Q: The target is a cupin domain-containing protein from Clostridium: MLTSNRRAVNLDNIAAGSQVLAKNEKFKTMCFNFQEGSGLPKHTHDGSASIFIVEGAVDMEFVGEGGLVLRRGDFLTFDARKEHNIIAKETSKVIITISQ

The starting antibody Fv, numbered sequentially along each chain, is: VH: QVQLQESGAELVRPGASVKLSCKASGYTFTSFKMNWVKQRPGQGLEWIGNIDPEDGKTNYNQKFKDKATLTVDKSSNTAYIQLSSPTSEDSAVYYCTRDFGALDYWGQGTTLTVSA VL: DIQLTQSPALMSASPGEKVTMTCSASSSVDNVYWYQQKPRSSPKPWIYLSEYRASGVPARFSGSGSGTSYSLTISSMEAEDAATYYCQQDDGYPWTFGGGTKLELK

Modelled complex:
């Protein structure tokens, strides 16, 4: 992946609800577009994750640990093995990377 | 607690239109599209289509466009599927399922039997 | 339409065995979703976005893949894992499911 042609992706050109931006044996990065009230249901994944709010705002709930609000420009790292969700408070664009 | 409660089993004659219901509770009904999925005995799952409860807009699998009509009643938090001119090919279990980034909650299914 | 082909259609495994089943797409998709279904029950969400375990799914389940080739793996079979597993794509309408893999306890 990183040895291929360099190709910048402008996130404004991504309209799909989700799109894989990069994947290799070390990590996977996805872009999500959420409408207000949509998001990701509660789930777990092996590894560590980061989330970056490109646009909008989301609520995240970590089961047993409460929640937080992330807004445009916020970057959070977390243990993806802790069950969590994402709920958009408004139209939102987010970047999630999971590494194992 | 999210729940999708589907109507009871139906036995109909060929050609007799039937309407199945899916009552939602435990969440804001208008915030999530409702999907319908068909499963024939011993066979896999087929996506019929979905409906946005806020404005009633639908997307249909072309295979079911002339067979199924999806509607909602916002006042009762209920989604419906109407099947026109049923044949034996329409005998199946029909599921409603909520779209929240994935099909995360499923009704218990309604068995439709079309027999002569 | 994007067709999903699951292999094998039927398999069995003893407790403790590693189980791998596949889902092949007729054209490239960004993700697949997996559902577990037991007899007389509705499908249950099992894996979201190719790799994310749904709530309540044991860590012995994992999903992987990209493009046209996806898989579901159970690292160590348990009796409760006997079920039919379906993959699904949401890359474009109509959404489609694979034909299922029935996993039996040997």
């Amino acid at each position: 992946m990183l040895t291929s042609n360099r190709r910048a992706v402008n996130l404004d050109n991504i309209a799909a609800g989700s799109q894989v931006l990069a994947k290799n044996e070390k990590f996977k990065t996805m872009c999500f577009n959420f409408q207000e009230g949509s998001g990701l249901p509660k789930h777990t994944h092996d590894g560590s994750a980061s989330i970056f709010i490109v646009e909008g705002a989301v609520d995240m709930e970590f089961v047993g640990e409460g929640g937080l609000v992330l807004r445009r420009g916020d970057f959070l790292t977390f243990d993806a093995r802790k069950e969590h969700n994402i709920i958009a408070k408004e139209t939102s664009k987010v970047i999630i990377t999971i590494s194992q | 607690q999210v729940q999708l409660q589907e109507s009871g089993a139906e036995l109909v004659r060929p050609g007799a239109s039937v309407k199945l219901s899916c009552k939602a509770s435990g969440y804001t009904f208008t915030s999530f599209k409702m999907n319908w999925v068909k499963q024939r005995p011993g066979q896999g799952l087929e996506w019929i289509g979905n409906i946005d409860p806020e404005d009633g807009k639908t997307n249909y699998n072309q295979k079911f466009k002339d067979k199924a009509t999806l509607t909602v009643d916002k006042s009762s938090n209920t989604a419906y599927i109407q099947l026109s001119s049923p044949t034996s090919e329409d005998s199946a279990v029909y599921y409603c399922t909520r779209d929240f980034g994935a099909l995360d909650y499923w009704g218990q299914g309604t068995t439709l039997t079309v027999s002569a | 339409d994007i067709q999903l082909t699951q292999s094998p259609a039927l398999m069995s495994a003893s407790p403790g065995e590693k189980v791998t089943m596949t889902c092949s797409a007729s054209s490239s998709v960004d993700n697949v979703y997996w559902y577990q279904q037991k007899p007389r029950s509705s499908p249950k969400p099992w894996i979201y976005l190719s790799e994310y375990r749904a709530s309540g799914v044991p860590a012995r389940f994992s999903g992987s893949g990209s493009g046209t080739s996806y898989s579901l793996t159970i690292s160590s079979m348990e009796a409760e894992d006997a079920a039919t597993y379906y993959c699904q794509q949401d890359d474009g309408y109509p959404w489609t499911f694979g034909g299922g893999t029935k996993l039996e306890l040997k």

A: Every structure and outcome here is computed, so the effects are plausible predictions that no measurement has confirmed.

Q: With H: and L: marking the antibody's heavy and light chains, and target residues unprefixed, what happens with H:D104->R and L:Y48->G?

A: The calculation strongly disfavors the pair. In the starting design, H:D104 in CDR-H3 rests against the target's P41, and the framework residue L:Y48 lies against P41 and H43. The variant has no reliable placement on the target. Removing the aromatic ring and reversing a nearby charge could each disrupt this patch. The starting design remains the incumbent, the best so far.

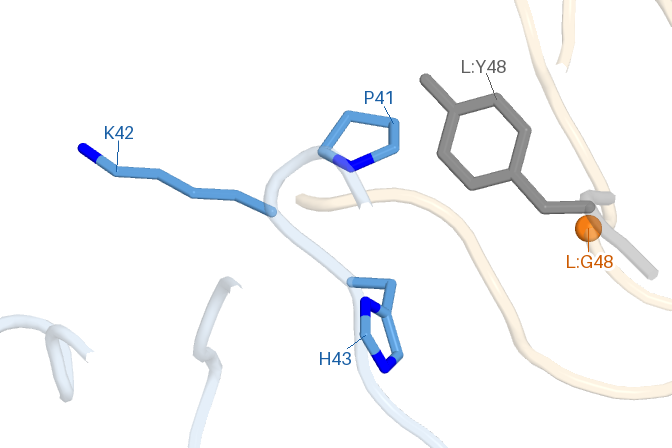
L:Y48->G, with the variant overlaid on the earlier pose, beside P41, K42 and H43; old side chains are gray, new ones orange and target residues blue. Each close-up shows one of several predicted models, with close polar atoms joined by dashes; some don't hold up in repeat predictions, and the text doesn't count them.

Q: What about L:L49->V with L:E51->Q, both in CDR-L2?

A: This round is also heavily disfavored. L:L49 sits against the target's hydrophobic F32 and L40, while L:E51 forms salt bridges with K23 and K28, hydrogen-bonds to H45 and packs against it. Valine has less reach and glutamine has no charge. Either might matter, but no dependable pose emerges to show which.

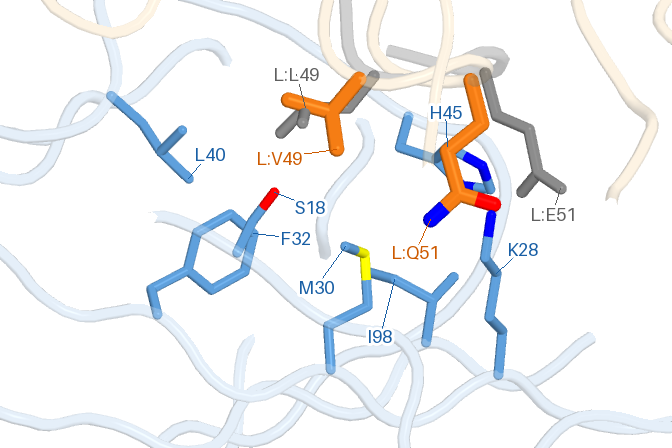
L:L49->V and L:E51->Q near the target's K28, F32, L40 and H45.

Q: Further along that loop, how do L:R53->L and L:S55->G fare?

A: They are disfavored. Both positions keep their backbone-to-backbone hydrogen bonds, L:53 with T44 and L:55 with K42. What disappears is the arginine's salt bridge with D46, its additional hydrogen bond to T44, and the serine's hydrogen bond to E83. The side chains apparently add something that backbone pairing alone cannot supply.

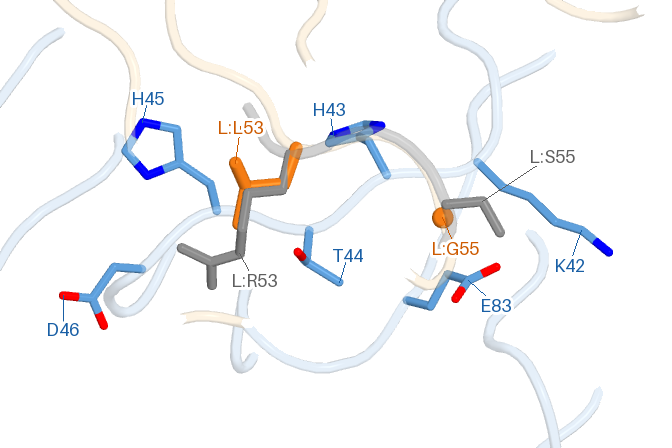
L:R53->L and L:S55->G alongside K42, T44, D46 and E83.

Q: And H:F32->Y with L:E51->V?

A: The calculation disfavors them by a wide margin. H:F32 in CDR-H1 only grazes G37, whereas valine at L:51 can offer neither the glutamate's salt bridges nor its side-chain hydrogen bonding. That makes valine the likelier cause, though the variant's pose is too uncertain to tell.

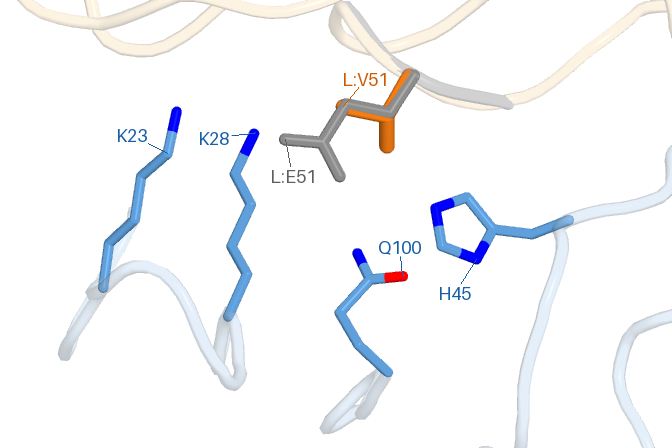
L:E51->V among K23, K28 and H45.

Q: What comes of H:G101->H and L:N31->D?

A: The combination is disfavored. In CDR-H3, the glycine just brushes G39; histidine hydrogen-bonds to that residue's backbone and packs against the target's F32, F34 and L40. In CDR-L1, aspartate turns a marginal contact into a salt bridge with K28. However, H:D104 loses P41 and L:L49 loses L40, so the new contacts may come at the expense of the existing fit.

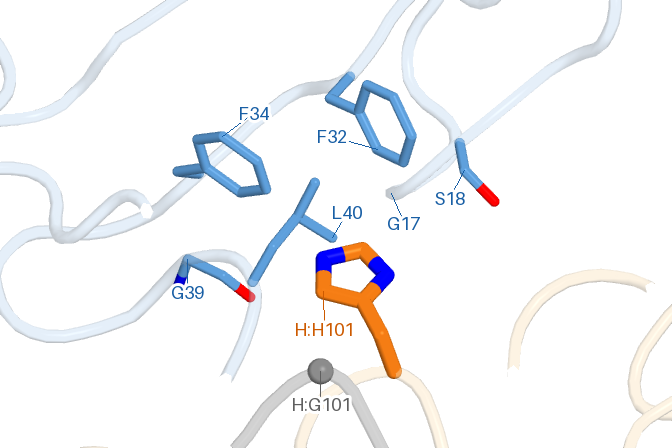
H:G101->H beside the target's F32, F34, G39 and L40.

Q: How about H:S31->G with L:D30->N?

A: The calculation is essentially indifferent, and the incumbent stays. H:31 in CDR-H1 has no lasting target contact either way, and L:30 in CDR-L1 only skims S18 and V20 after the substitution, much as before. Packing lapses between H:D104 and P41, L:Y48 and H43, and L:L49 and L40. Those losses carry no evident cost here, which cautions against blaming them for the previous result.

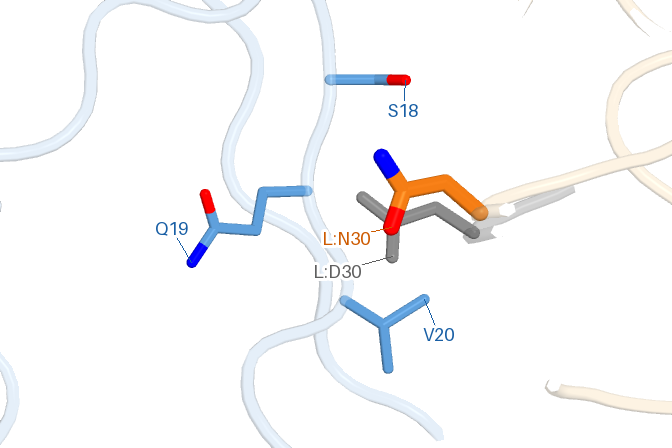
L:D30->N next to S18, Q19 and V20.

Q: What do L:Y48->T and L:E51->R do?

A: They are strongly disfavored, and no credible pose is found. Threonine lacks the broad ring that covers P41 and H43. Arginine puts a positive charge where glutamate pairs with K23 and K28, so repulsion is a reasonable suspicion.

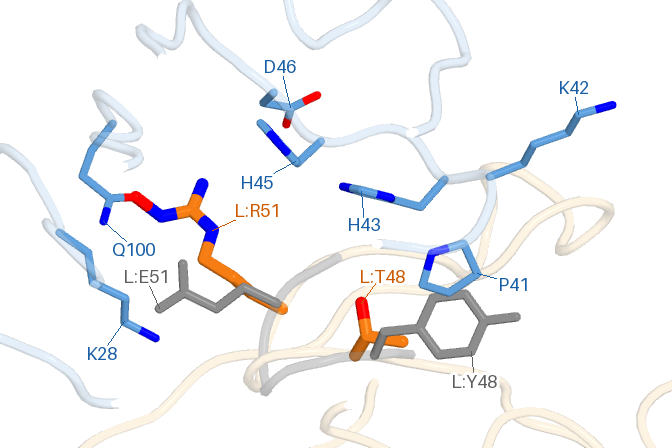
L:Y48->T and L:E51->R with K28, P41, H43 and H45.

Q: And L:R53->K together with L:S55->R?

A: Again the calculation comes out heavily against the variant, and cannot place it with confidence. Lysine keeps a charge that could suit D46, but lacks arginine's flat, hydrogen-bonding head. At L:55, a long cation replaces a small residue close to K42. Crowding or repulsion there might outweigh any attraction to E83.

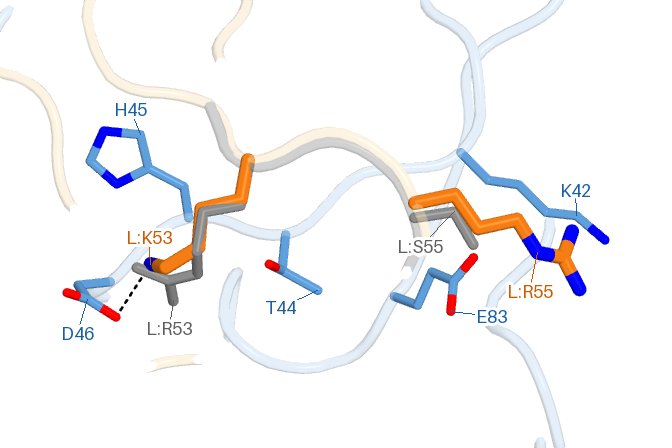
L:R53->K and L:S55->R near K42, T44, D46 and E83.

Q: What is the outcome for H:F32->W and L:E51->N?

A: This pair is sharply disfavored too. Tryptophan adds bulk at the fringe by G37, and asparagine removes the charge facing K23 and K28. Without a trustworthy pose, the two effects cannot be separated.

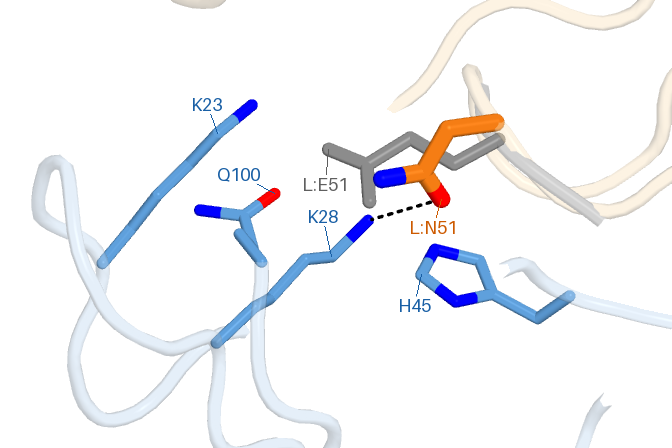
L:E51->N facing K23, K28 and H45.

Q: What about L:E51->D with L:D91->E?

A: The calculation favors this variant, which becomes the incumbent with both substitutions. Aspartate gives up the K23 salt bridge but retains K28 and the H45 contacts, adding a hydrogen bond from its backbone to H45. The backbone of L:L49 gains one to K28, although L:L49 loses L40 and L:Y48 loses H43. The shorter acid may let the loop settle closer. L:91 in CDR-L3 makes no steady contact in either form, so aspartate is the likelier contributor, though it is not tested alone.

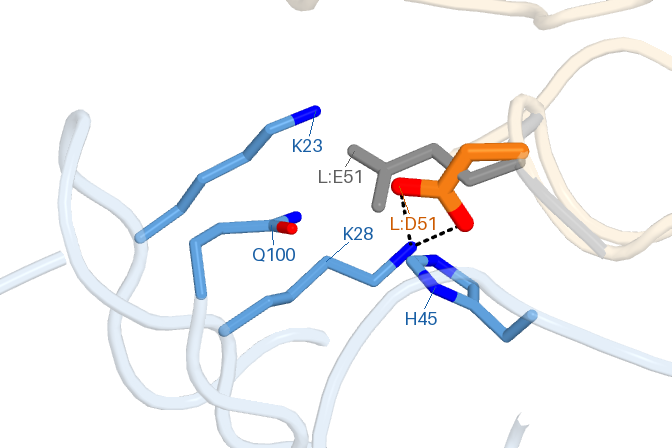
L:E51->D with K23, K28 and H45.

Q: On that incumbent, how do L:Y48->D and L:S55->K fare?

A: They are strongly disfavored, leaving no reliable pose. Aspartate swaps the ring against P41 for a small charged group. Lysine replaces a serine that lies against K42 and hydrogen-bonds to E83, perhaps posing the same difficulty as arginine.

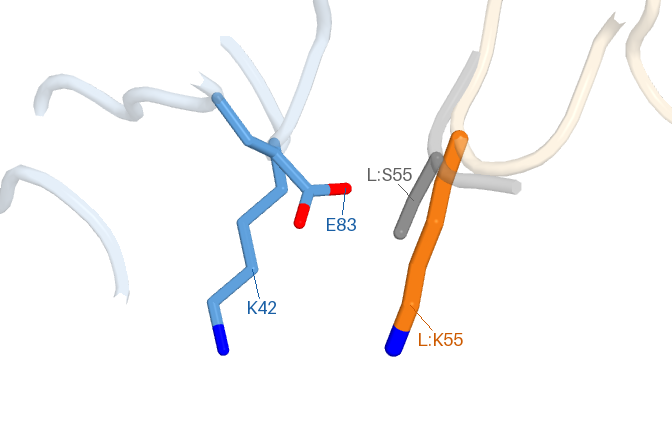
L:S55->K beside K42 and E83.

Q: And L:D51->L with L:Y52->Q?

A: The calculation disfavors these by a large margin. Leucine packs against H45 and Q100 but forfeits the K28 salt bridge and the hydrogen bonding to H45. Next door in CDR-L2, tyrosine contacts H43, H45 and I98; glutamine keeps the histidines, hydrogen-bonding to H43, but loses I98. L:N31 gains a hydrogen bond to K28 and L:Y48 recovers H43. A nonpolar group in the polar site at L:51 is a plausible liability.

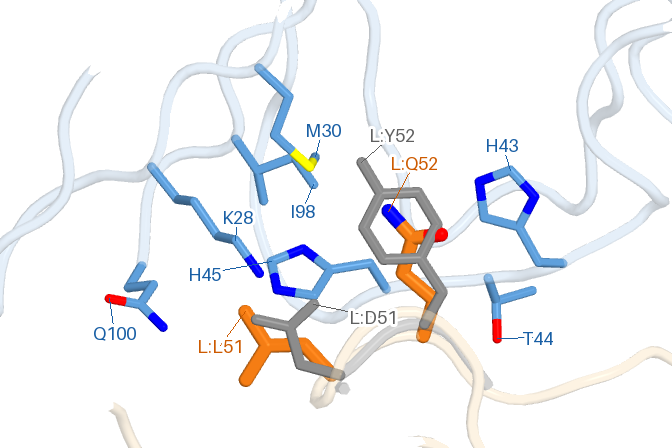
L:D51->L and L:Y52->Q among K28, H43, H45, I98 and Q100.

Q: What happens with L:D51->E and L:S55->K?

A: The result is strongly disfavored, with no dependable placement. Glutamate merely restores the starting residue, which is compatible with a well-defined pose. Suspicion therefore falls mainly on lysine, which again displaces the serine beside K42 and E83.

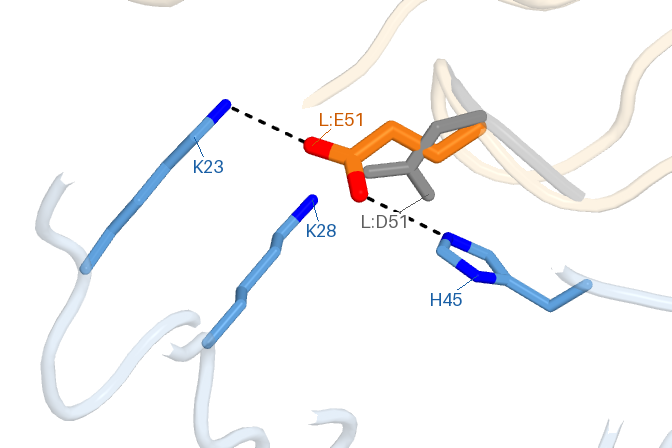
L:D51->E near K23, K28 and H45.

Q: How does L:D51->S with L:Y52->L compare?

A: It is neither favored nor disfavored, so the incumbent holds. Serine keeps a hydrogen bond to H45 without the K28 salt bridge, and leucine covers H43 and H45 without I98. Meanwhile L:N31 hydrogen-bonds to K28 and H:F32 settles against G37, possibly compensating. Evidently neither the charge at L:51 nor the ring at L:52 is indispensable.

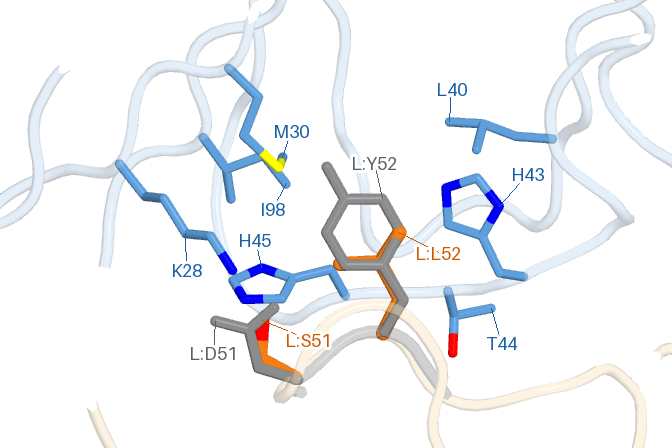
L:D51->S and L:Y52->L with K28, H43, H45 and I98.

Q: What about H:G101->Y and L:Y52->N?

A: The calculation heavily disfavors them. The new tyrosine hydrogen-bonds to the backbone of G17 and packs against the target's G17, F32, F34, G39 and L40. Asparagine retains H43 and H45 but loses I98. The contacts do not explain so large a drop; the loop may need glycine's flexibility, or asparagine may suit its site poorly.

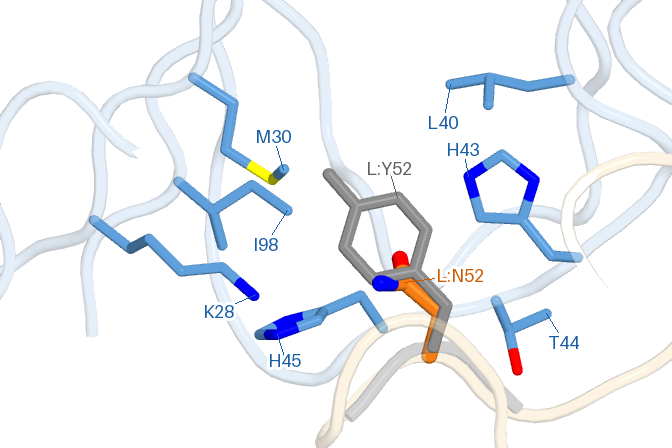
L:Y52->N beside H43, H45 and I98.

Q: And L:L49->I with L:Y52->T?

A: These are strongly disfavored as well. Isoleucine keeps the backbone hydrogen bond to K28 but loses the target's F32. Threonine touches H43, without H45 or I98, while L:Y48 regains H43. Both new side chains branch close to the backbone, which may fit this loop badly, as valine at L:49 also hints.

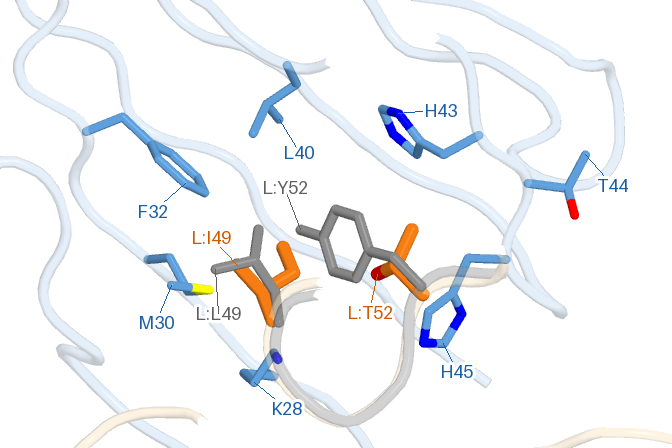
L:L49->I and L:Y52->T near the target's K28, F32, H43 and H45.

Q: What do L:N31->F and L:Y52->A give?

A: This pair is favored by the calculation, and both pass into the new incumbent. Asparagine barely reaches S18, K28 and M30, whereas phenylalanine lies across S18, Q19, V20 and M30, a strand surface with nonpolar side chains suited to a ring. Alanine contacts only H43. L:Y48 recovers H43 and L:L49 recovers L40, while L:D51 loses its backbone hydrogen bond to H45. The new aromatic packing may drive the gain, or alanine may make room for its neighbors.

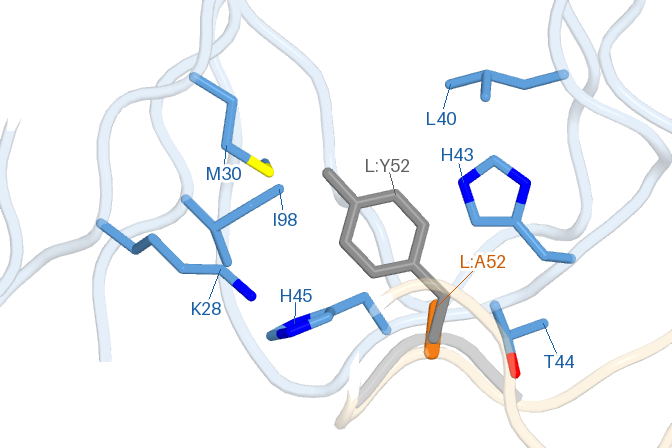
L:Y52->A with H43, H45 and I98.

Q: From there, how do H:G101->E and L:D30->T fare?

A: The calculation disfavors them. Glutamate packs against L40 and P41, putting a charge on a nonpolar patch. L:D30 in this incumbent touches V20 and hydrogen-bonds to its backbone, while threonine only grazes it. H:F100 gains I87, but H:D104 loses P41 and L:F31 loses Q19. Either substitution could be responsible.

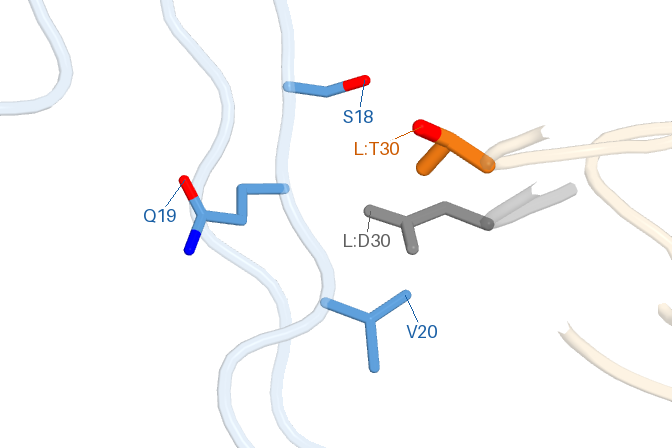
L:D30->T beside S18, Q19 and V20.

Q: Which design is best overall?

A: The one carrying L:N31->F, L:E51->D, L:Y52->A and L:D91->E. It is strongly favored over the start, and its interface is confidently predicted.

Its sequence is: VH: QVQLQESGAELVRPGASVKLSCKASGYTFTSFKMNWVKQRPGQGLEWIGNIDPEDGKTNYNQKFKDKATLTVDKSSNTAYIQLSSPTSEDSAVYYCTRDFGALDYWGQGTTLTVSA VL: DIQLTQSPALMSASPGEKVTMTCSASSSVDFVYWYQQKPRSSPKPWIYLSDARASGVPARFSGSGSGTSYSLTISSMEAEDAATYYCQQDEGYPWTFGGGTKLELK

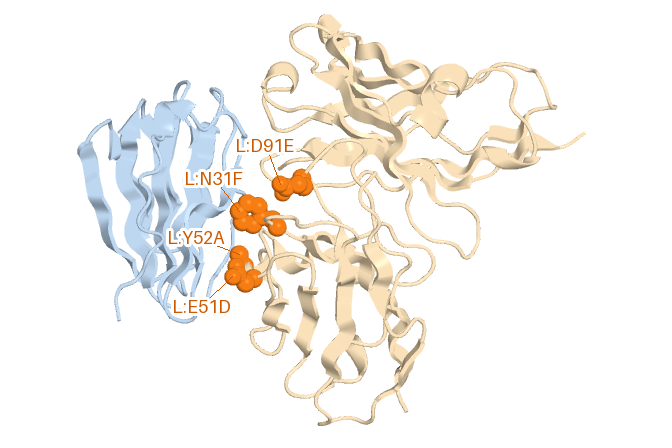
The whole final complex, with the target pale blue, the binder pale orange and the side chains that differ from the start as orange spheres.

Q: What does this target want from a binder?

A: The predictions favor an interface centered on CDR-L2. Its backbone pairs with K42 and T44, with arginine at L:53 reaching D46 and a small serine at L:55 reaching E83. L:51 does best with a short, polar side chain, preferably aspartate facing K28 and H45, although serine is tolerated in one pairing. L:52 can be as small as alanine.

Around that loop, the favored design has leucine at L:49 against the target's F32 and L40, and aromatic rings at L:48 on P41 and H43, at H:100 along S38 to P41, and at L:31 over V20 and M30. L:D30 holds the backbone of V20, H:D104 touches P41, and the framework residues L:G65 and L:S66 meet K23.

The predictions argue against long cations at L:55, nonpolar or positive residues at L:51, early branching at L:49, removing the ring at L:48, and enlarging H:G101, even when that adds contacts. Because every substitution comes with a partner, these preferences for individual positions remain inferences.